Designing a small helical binder for a DUF86 protein

The target is a DUF86 domain-containing protein from Candidatus Berkelbacteria, and the site poses a problem of mixed chemistry. Its helices and loops present lysines and arginines interspersed with acids, small polar groups and a tryptophan. A binder has to bury some of this surface while giving the charged groups partners that make up for the water they lose.

Target sequence: MKKNDVIFLEDIIEAVEKIEKFCRGFNSRKFYNNDLIQSAVIRQFEILGEAINHLSSEIKEKHSGINWARAVSFRNILIHGYKEIDYQIVWKTVKTDLPTLKSQVKQILTK

Starting binder sequence: EPYPSPENMTEEDKEEVLSLARKILEKHINAKSLEEVEALTVKNANVLSAAKDIQIYHSKKGRKEKAEAILDLLDDFDEVYNEKAQ

Structure prediction before any mutation:
């Protein structure tokens, strides 16, 4: 594993953990009505995607069970139409995709 | 394995996913820690993702009663998570 890969894997975990912190105590209805938290979450998805883009092809091939392409595209999935974000899809991603990604990335770092 | 998009599922398939989600909710309720809830979420990610897709599908179709019933189920998951996270 290249030295820079560890940094970017840790950045992925940090972005996910920040999203979890921002969303603490929320359900979908509360999230949909809070534009400050929405903006903070979207920023972390951008950071997350950039960290994945910086990972070496070697680490991505070694851990091809992780859908890196889908994870990079979380930012793109969140954009729906001209300048409009679908916050139902954002909440879904937060609650169902991020826990799996976090678990998978943590396993890379502990092996 | 991921479930198909809701437009490619029968109504019976959708109801089966929701039934599984309700059984998974019982396991989340009985979990003893946030760590256990997170592990259950990872283990059951495909069913939970499919349940959320079905909720959004009905919402976009204007089926308010169905969409709201599923949203209530999904909010129960969030409530359990929030309770264990305290």
């Amino acid at each position: 594993m290249k030295k820079n890969d560890v940094i970017f894997l840790e950045d992925i975990i940090e972005a996910v953990e920040k999203i979890e912190k921002f969303c603490r105590g929320f359900n979908s209805r509360k999230f949909y009505n809070n534009d400050l938290i929405q903006s903070a979450v979207i920023r972390q998805f951008e950071i997350l995607g950039e960290a994945i883009n910086h990972l070496s092809s070697e680490i991505k091939e070694k851990h091809s069970g992780i859908n890196w392409a889908r994870a990079v595209s979380f930012r793109n999935i969140l954009i729906h139409g001209y300048k409009e974000i679908d916050y139902q899809i954002v909440w879904k991603t937060v609650k169902t995709d991020l826990p799996t990604l976090k678990s998978q990335v943590k396993q890379i770092l502990t092996k | 394995e991921p479930y198909p998009s809701p437009e490619n599922m029968t109504e019976e398939d959708k109801e089966e996913v929701l039934s599984l989600a309700r059984k998974i909710l019982e396991k989340h309720i009985n979990a003893k820690s946030l760590e256990e809830v997170e592990a259950l979420t990872v283990k059951n990610a495909n069913v939970l993702s499919a349940a959320k897709d079905i909720q959004i599908y009905h919402s976009k179709k204007g089926r308010k009663e169905k969409a709201e019933a599923i949203l209530d189920l999904l909010d129960d998951f969030d409530e359990v998570y929030n309770e264990k996270a305290q």

The binder has 86 residues and meets the target with its second and third helices. Each mutant is made from, and compared with, the best design so far, called the working design. All structures and binding effects here are computed, and only experiments could confirm them.

1. What does K52L/I56F/D78N do across the two helices? It comes out far behind in the prediction. In the starting binder, K52 lies against target K92 and T96, I56 meets Q88, and D78 hydrogen-bonds to W91 and forms a salt bridge with K95. Asparagine gives up the charge for that bridge, but the mutant cannot be placed reliably on the target, and no edit can be singled out.

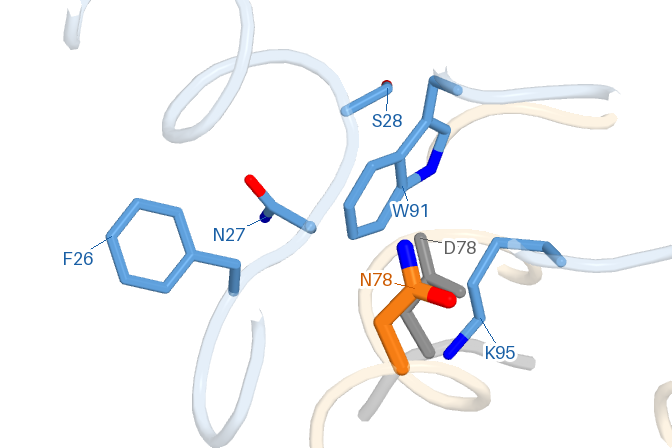
D78N near target N27, W91 and K95, laid onto the earlier pose, with the old side chain gray, the new one orange and target residues blue. In every panel, a dashed line is a polar contact in that particular model; the text follows the consensus of the predictions, so the two can differ.

2. How does Q55L, on helix 2, fare? It ranks far lower. Binder Q55 only grazes target Q88, yet with leucine the binding arrangement becomes uncertain. So faint a contact does not explain so large a drop.

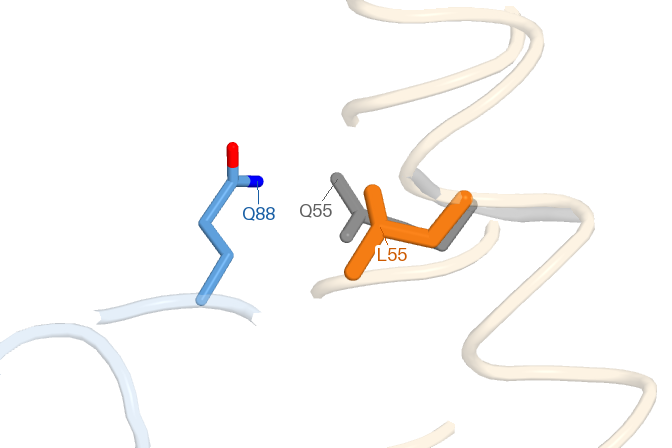
Q55L beside target Q88, overlaid on the earlier pose.

3. What happens with D75Q, on helix 3? The edit is computed to be strongly unfavorable. Binder D75 rests against target N27, hydrogen-bonds to S28 and pairs with R29. Glutamine is longer and neutral, so it probably cannot reproduce this compact network, though the mutant yields no dependable model to check.

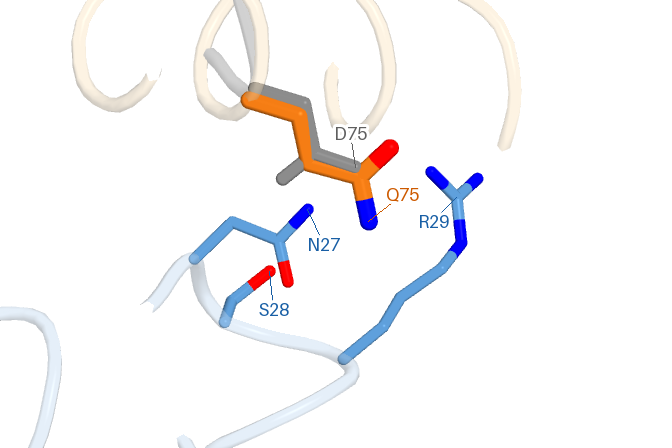
D75Q with target N27, S28 and R29, overlaid on the earlier pose.

4. And Y81Q, farther along that helix? It underperforms in silico. The binder's tyrosine only brushes target K95, whereas glutamine hydrogen-bonds to it. Binder D75 also gains a hydrogen bond to the S28 backbone, and E38 no longer sits close to the like charge of target E20. These apparent gains leave the result unexplained: extra hydrogen bonds do not guarantee a better prediction.

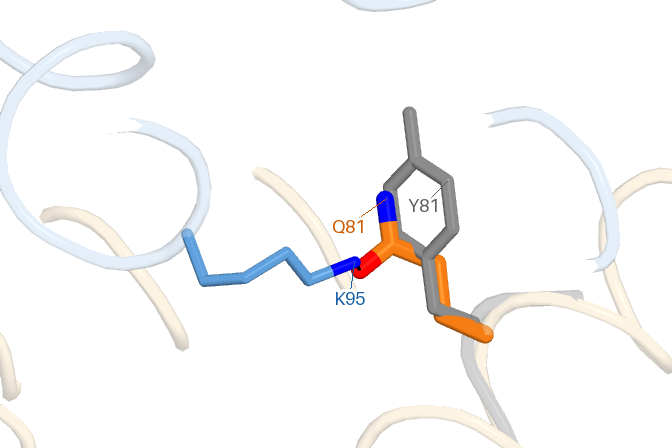
Y81Q next to target K95.

5. What about an aromatic ring on helix 2, with Q55F? The modelled interaction gets much weaker, and the binder's placement is unclear. Both hydrophobic replacements for the glutamine near target Q88 have now fared badly, which suggests that this peripheral position prefers a polar group.

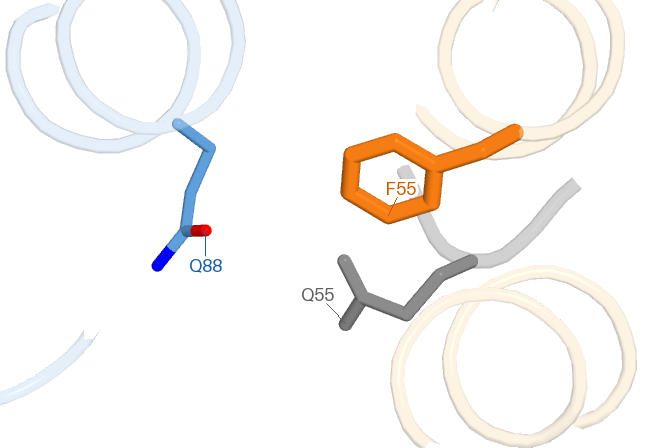
Q55F beside target Q88.

6. What does the charge reversal E38K do? It ranks far below the working design. Binder E38, on helix 2, sits near target E20, so lysine might be expected to turn repulsion into attraction. Instead, no convincing complex emerges. The target's K102 is also in this area and may disfavor another positive charge.

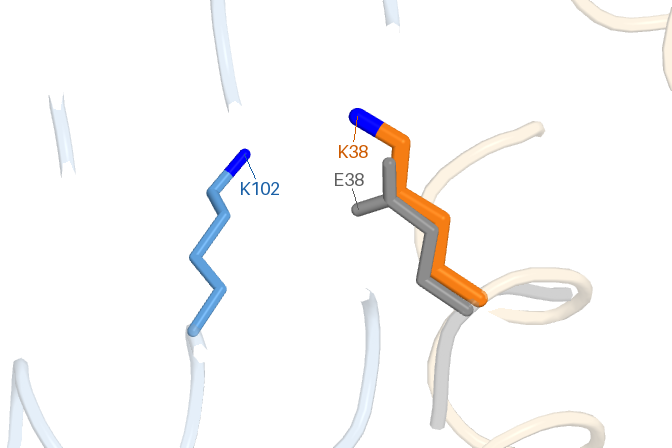
E38K with target K102.

7. How does S49D, in helix 2, compare? It falls far behind in the prediction. Binder S49 hydrogen-bonds to target K92, and aspartate could in principle form a salt bridge there, but the mutant has no trustworthy pose. One possibility is that the acid sits poorly near target D97.

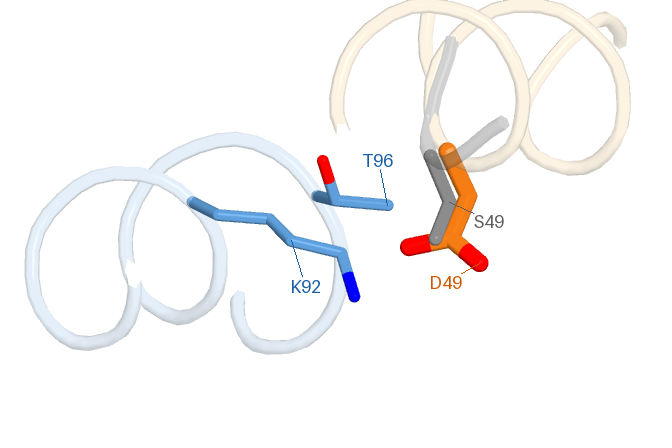
S49D near target K92 and T96.

8. What about S49P at the same spot? This is computed to be highly unfavorable, with no reliable docking. Proline removes the hydroxyl that engages target K92. It also lacks a backbone NH, so it probably distorts the helix carrying much of the interface.

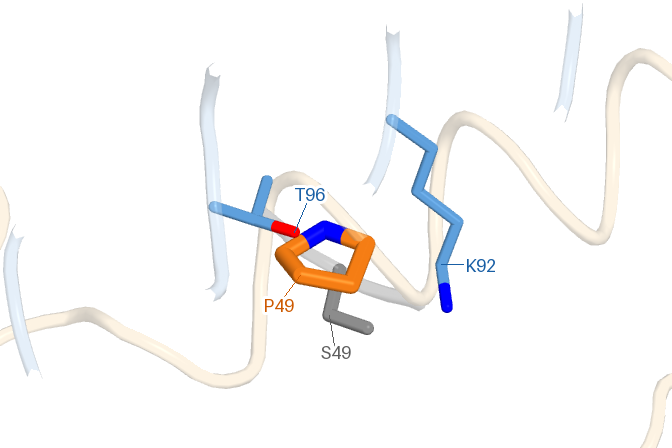
S49P near target K92 and T96, overlaid on the earlier pose.

9. How does arginine do in E38R? It ranks far lower. This time the contacts can be read: the binder's like-charge encounter with target E20 is replaced by one with K102. Together with E38K, this suggests that K102 matters more than E20 in setting the preferred charge here.

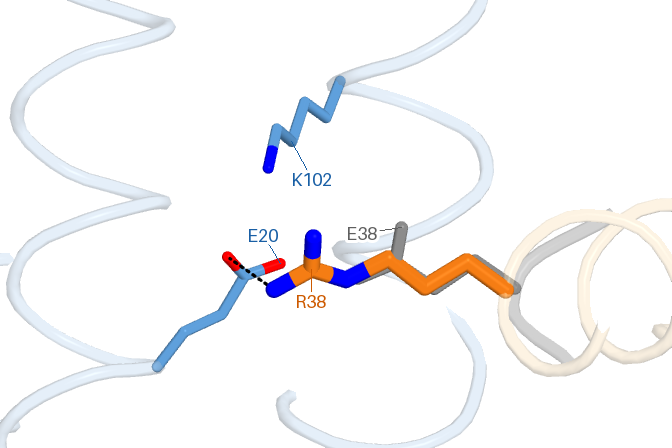
E38R with target E20 and K102.

10. What is the effect of A45L/I56L/E68V? The mutant underperforms badly in silico. Originally, binder A45 just reaches target T96 and T100, I56 leans on Q88, and E68 on helix 3 pairs with R29. Valine cannot keep that salt bridge, a plausible cost, but with several edits and an unresolved pose the cause stays open.

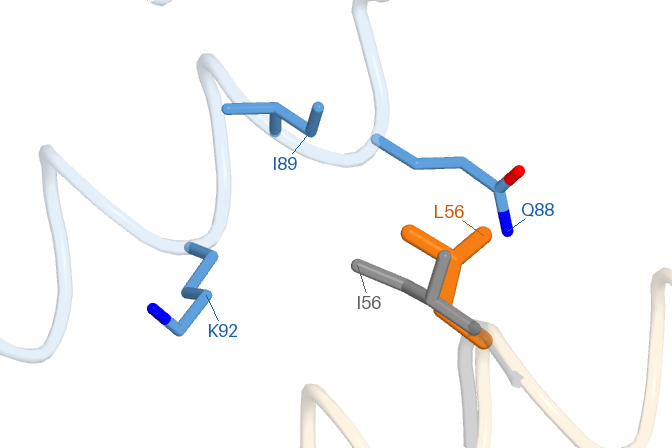
I56L among target Q88, I89 and K92, overlaid on the earlier pose.

11. Where does S49G/D53N/Y81R land? It comes out far behind in the prediction. Glycine removes binder S49's hydrogen bond to target K92, asparagine removes D53's salt bridge to that same lysine, and arginine puts a positive charge near K95. Any of these could contribute, and no dependable structure is available to separate them.

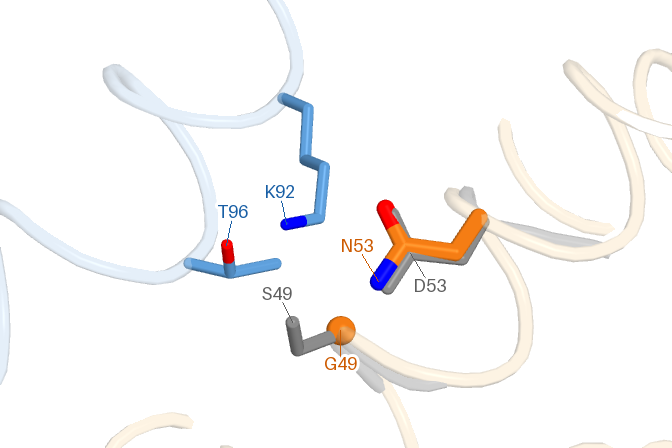
S49G and D53N near target K92 and T96, overlaid on the earlier pose.

12. What does A45Y do on helix 2? It ranks higher and becomes the working design. Where alanine hardly reached the target, tyrosine lies against T96 and D97 and hydrogen-bonds to R70 and D97. Binder I56 adds contacts with target I89 and K92, and binder S59 bonds to Q88. A ring with a polar tip seems well suited to covering this patch while satisfying its charged groups.

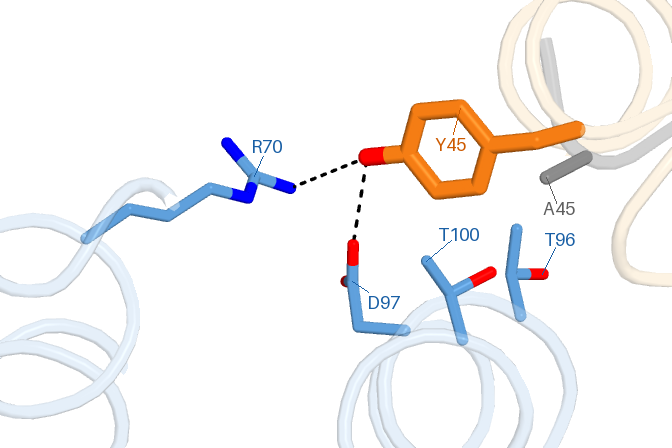
A45Y among target R70, T96, D97 and T100.

13. How does Q55L behave with Y45 in place? It again ranks far lower, without a credible bound arrangement. The new tyrosine does not offset replacing the glutamine near target Q88, and the contacts still offer no clear reason.

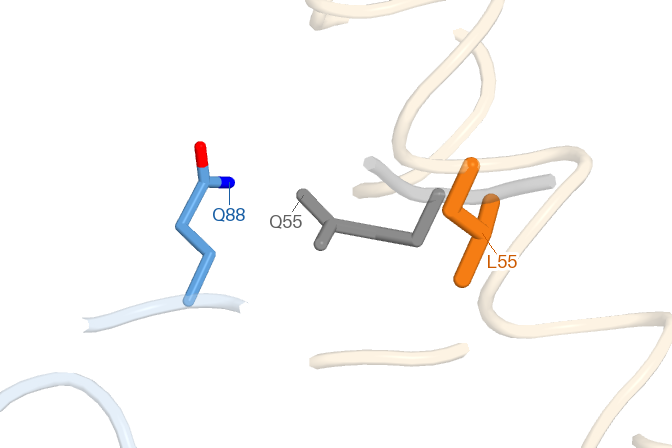
Q55L and target Q88, laid onto the earlier pose.

14. What about the neighboring edit I56W? The modelled interaction becomes far weaker. Binder I56 now nestles against target Q88, I89 and K92. Tryptophan may be too bulky or wrongly shaped for that space, although the mutant's uncertain placement makes this only an inference.

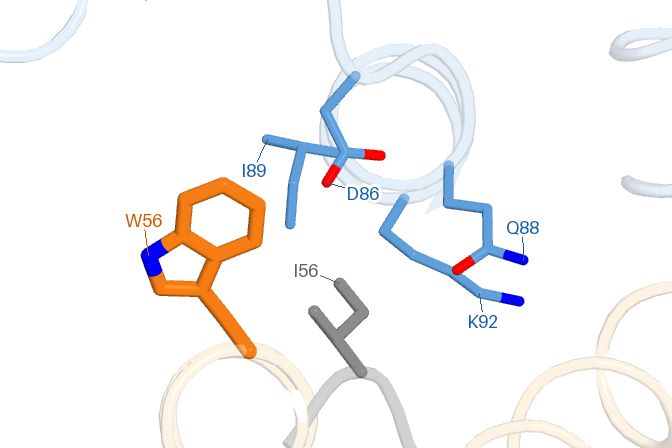
I56W among target D86, Q88, I89 and K92.

15. What comes of K52Y/K60R/E79D? It outperforms the working design by a wide margin in silico, and all three edits are carried forward. Binder Y52 keeps the lysine's contacts with target K92 and T96 and extends to W91 and K95. R60 preserves the salt bridge to D86, while D79 on helix 3 skims N27, where glutamate had no steady partner. Binder Y45 loses its bond to R70, and D53 and I56 no longer press against K92. Trading a positive charge for a ring amid target lysines is an appealing explanation, but no edit is tested alone.

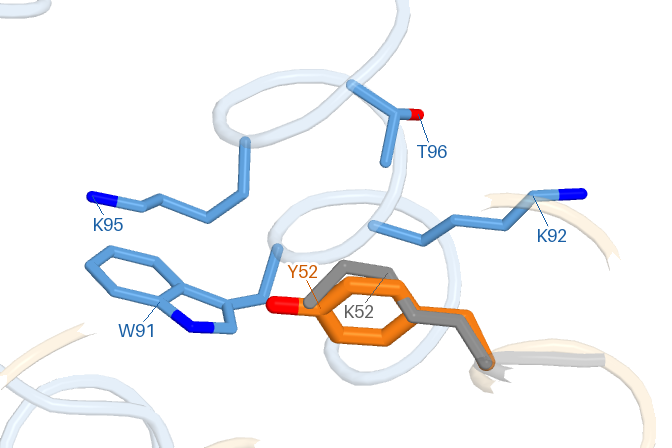
K52Y among target W91, K92, K95 and T96.

16. How does S49R fare in this background? It ranks about the same and is not kept. The binder trades its hydrogen bond to target K92 for a salt bridge with D97, and Y45 regains its bond to R70. However, the new arginine also approaches R70's positive charge, so gains and costs may cancel.

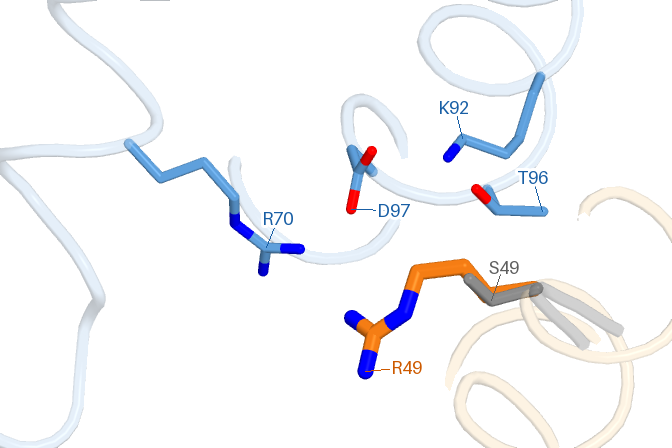
S49R among target R70, K92, T96 and D97.

17. What does D53S change on helix 2? The prediction is essentially level, so D53 stays. A hydrogen bond replaces the salt bridge to target K92, while binder S49 loses its bond to that lysine and A85 loses contact with target R24. In this background, position 53 apparently does not need a charge.

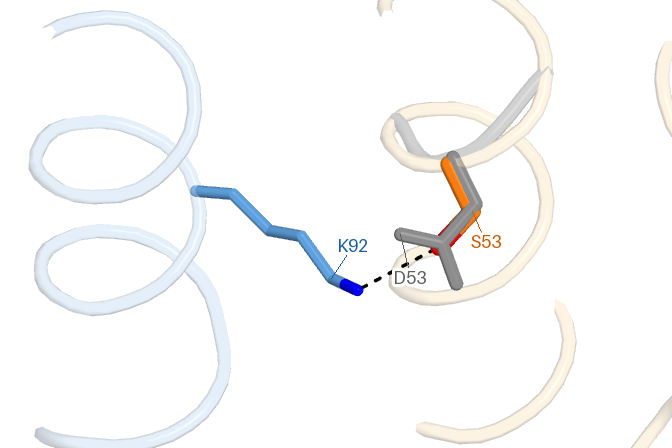
D53S next to target K92.

18. And S49Q? It is computed to be roughly neutral and is not adopted. Glutamine gives up serine's hydrogen bond to target K92, but lies along K92 and T96 and bonds to T96 and D97. As with arginine, a long polar side chain fits here without a predicted advantage.

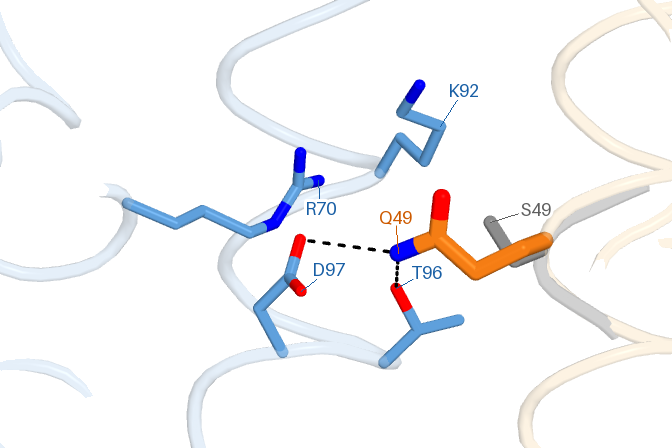
S49Q among target R70, K92, T96 and D97.

19. What does a larger ring do in Y52W? The modelled interaction is about as strong as before, and tyrosine remains. Tryptophan keeps target W91 and K92 but loses K95 and T96. Elsewhere, binder I56 regains K92, E68 adds a backbone hydrogen bond with R29, and A85 leaves R24. Either ring seems to serve.

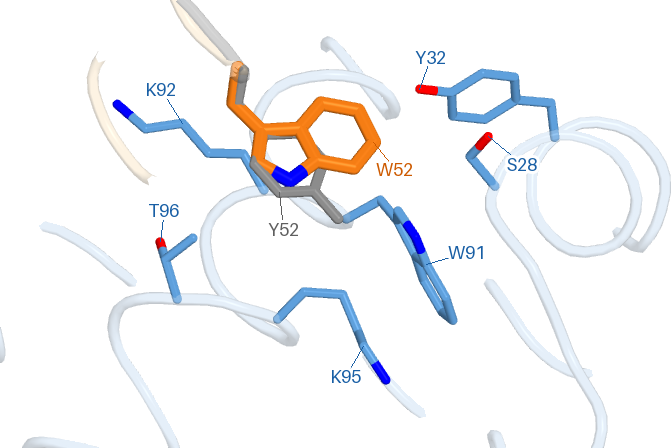
Y52W with target W91, K92, K95 and T96 and nearby residues.

The best design overall carries A45Y/K52Y/K60R/E79D. It ranks far above the start, and its interface is predicted with confidence.

Final binder sequence: EPYPSPENMTEEDKEEVLSLARKILEKHINAKSLEEVEALTVKNYNVLSAAYDIQIYHSRKGRKEKAEAILDLLDDFDDVYNEKAQ

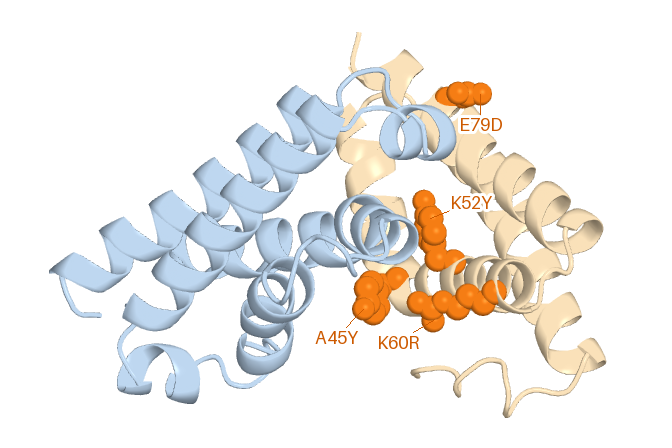
The final complex, with the target pale blue, the binder pale orange and side chains that differ from the start as orange spheres.

For this target, the predictions favor aromatic side chains on helix 2, surrounded by matched charges. Tyrosine at binder position 45 covers target T96 and D97 and is the one edit that improves the ranking alone. Tyrosine or tryptophan at 52 lies against W91 and K92. Nearby, the design keeps T41 and V42 against target P99, isoleucine at 56 against Q88 and I89, and R60 paired with D86.

On helix 3, binder E68, D72 and D75 gather around target R29, D78 engages W91 and K95, and N82 holds the backbone of G25 and F26. Of these, only D75 is tested alone, and the predictions strongly favor it over glutamine. They also favor glutamate at 38, which pairs with target K102 in the final model.

There is some freedom at binder position 49, where serine, glutamine and arginine rank alike once both tyrosines are present, and at 53, which accepts aspartate or serine. The predictions argue against a positive charge at 38, aspartate or proline at 49, leucine or phenylalanine at 55, tryptophan at 56 and glutamine at 81.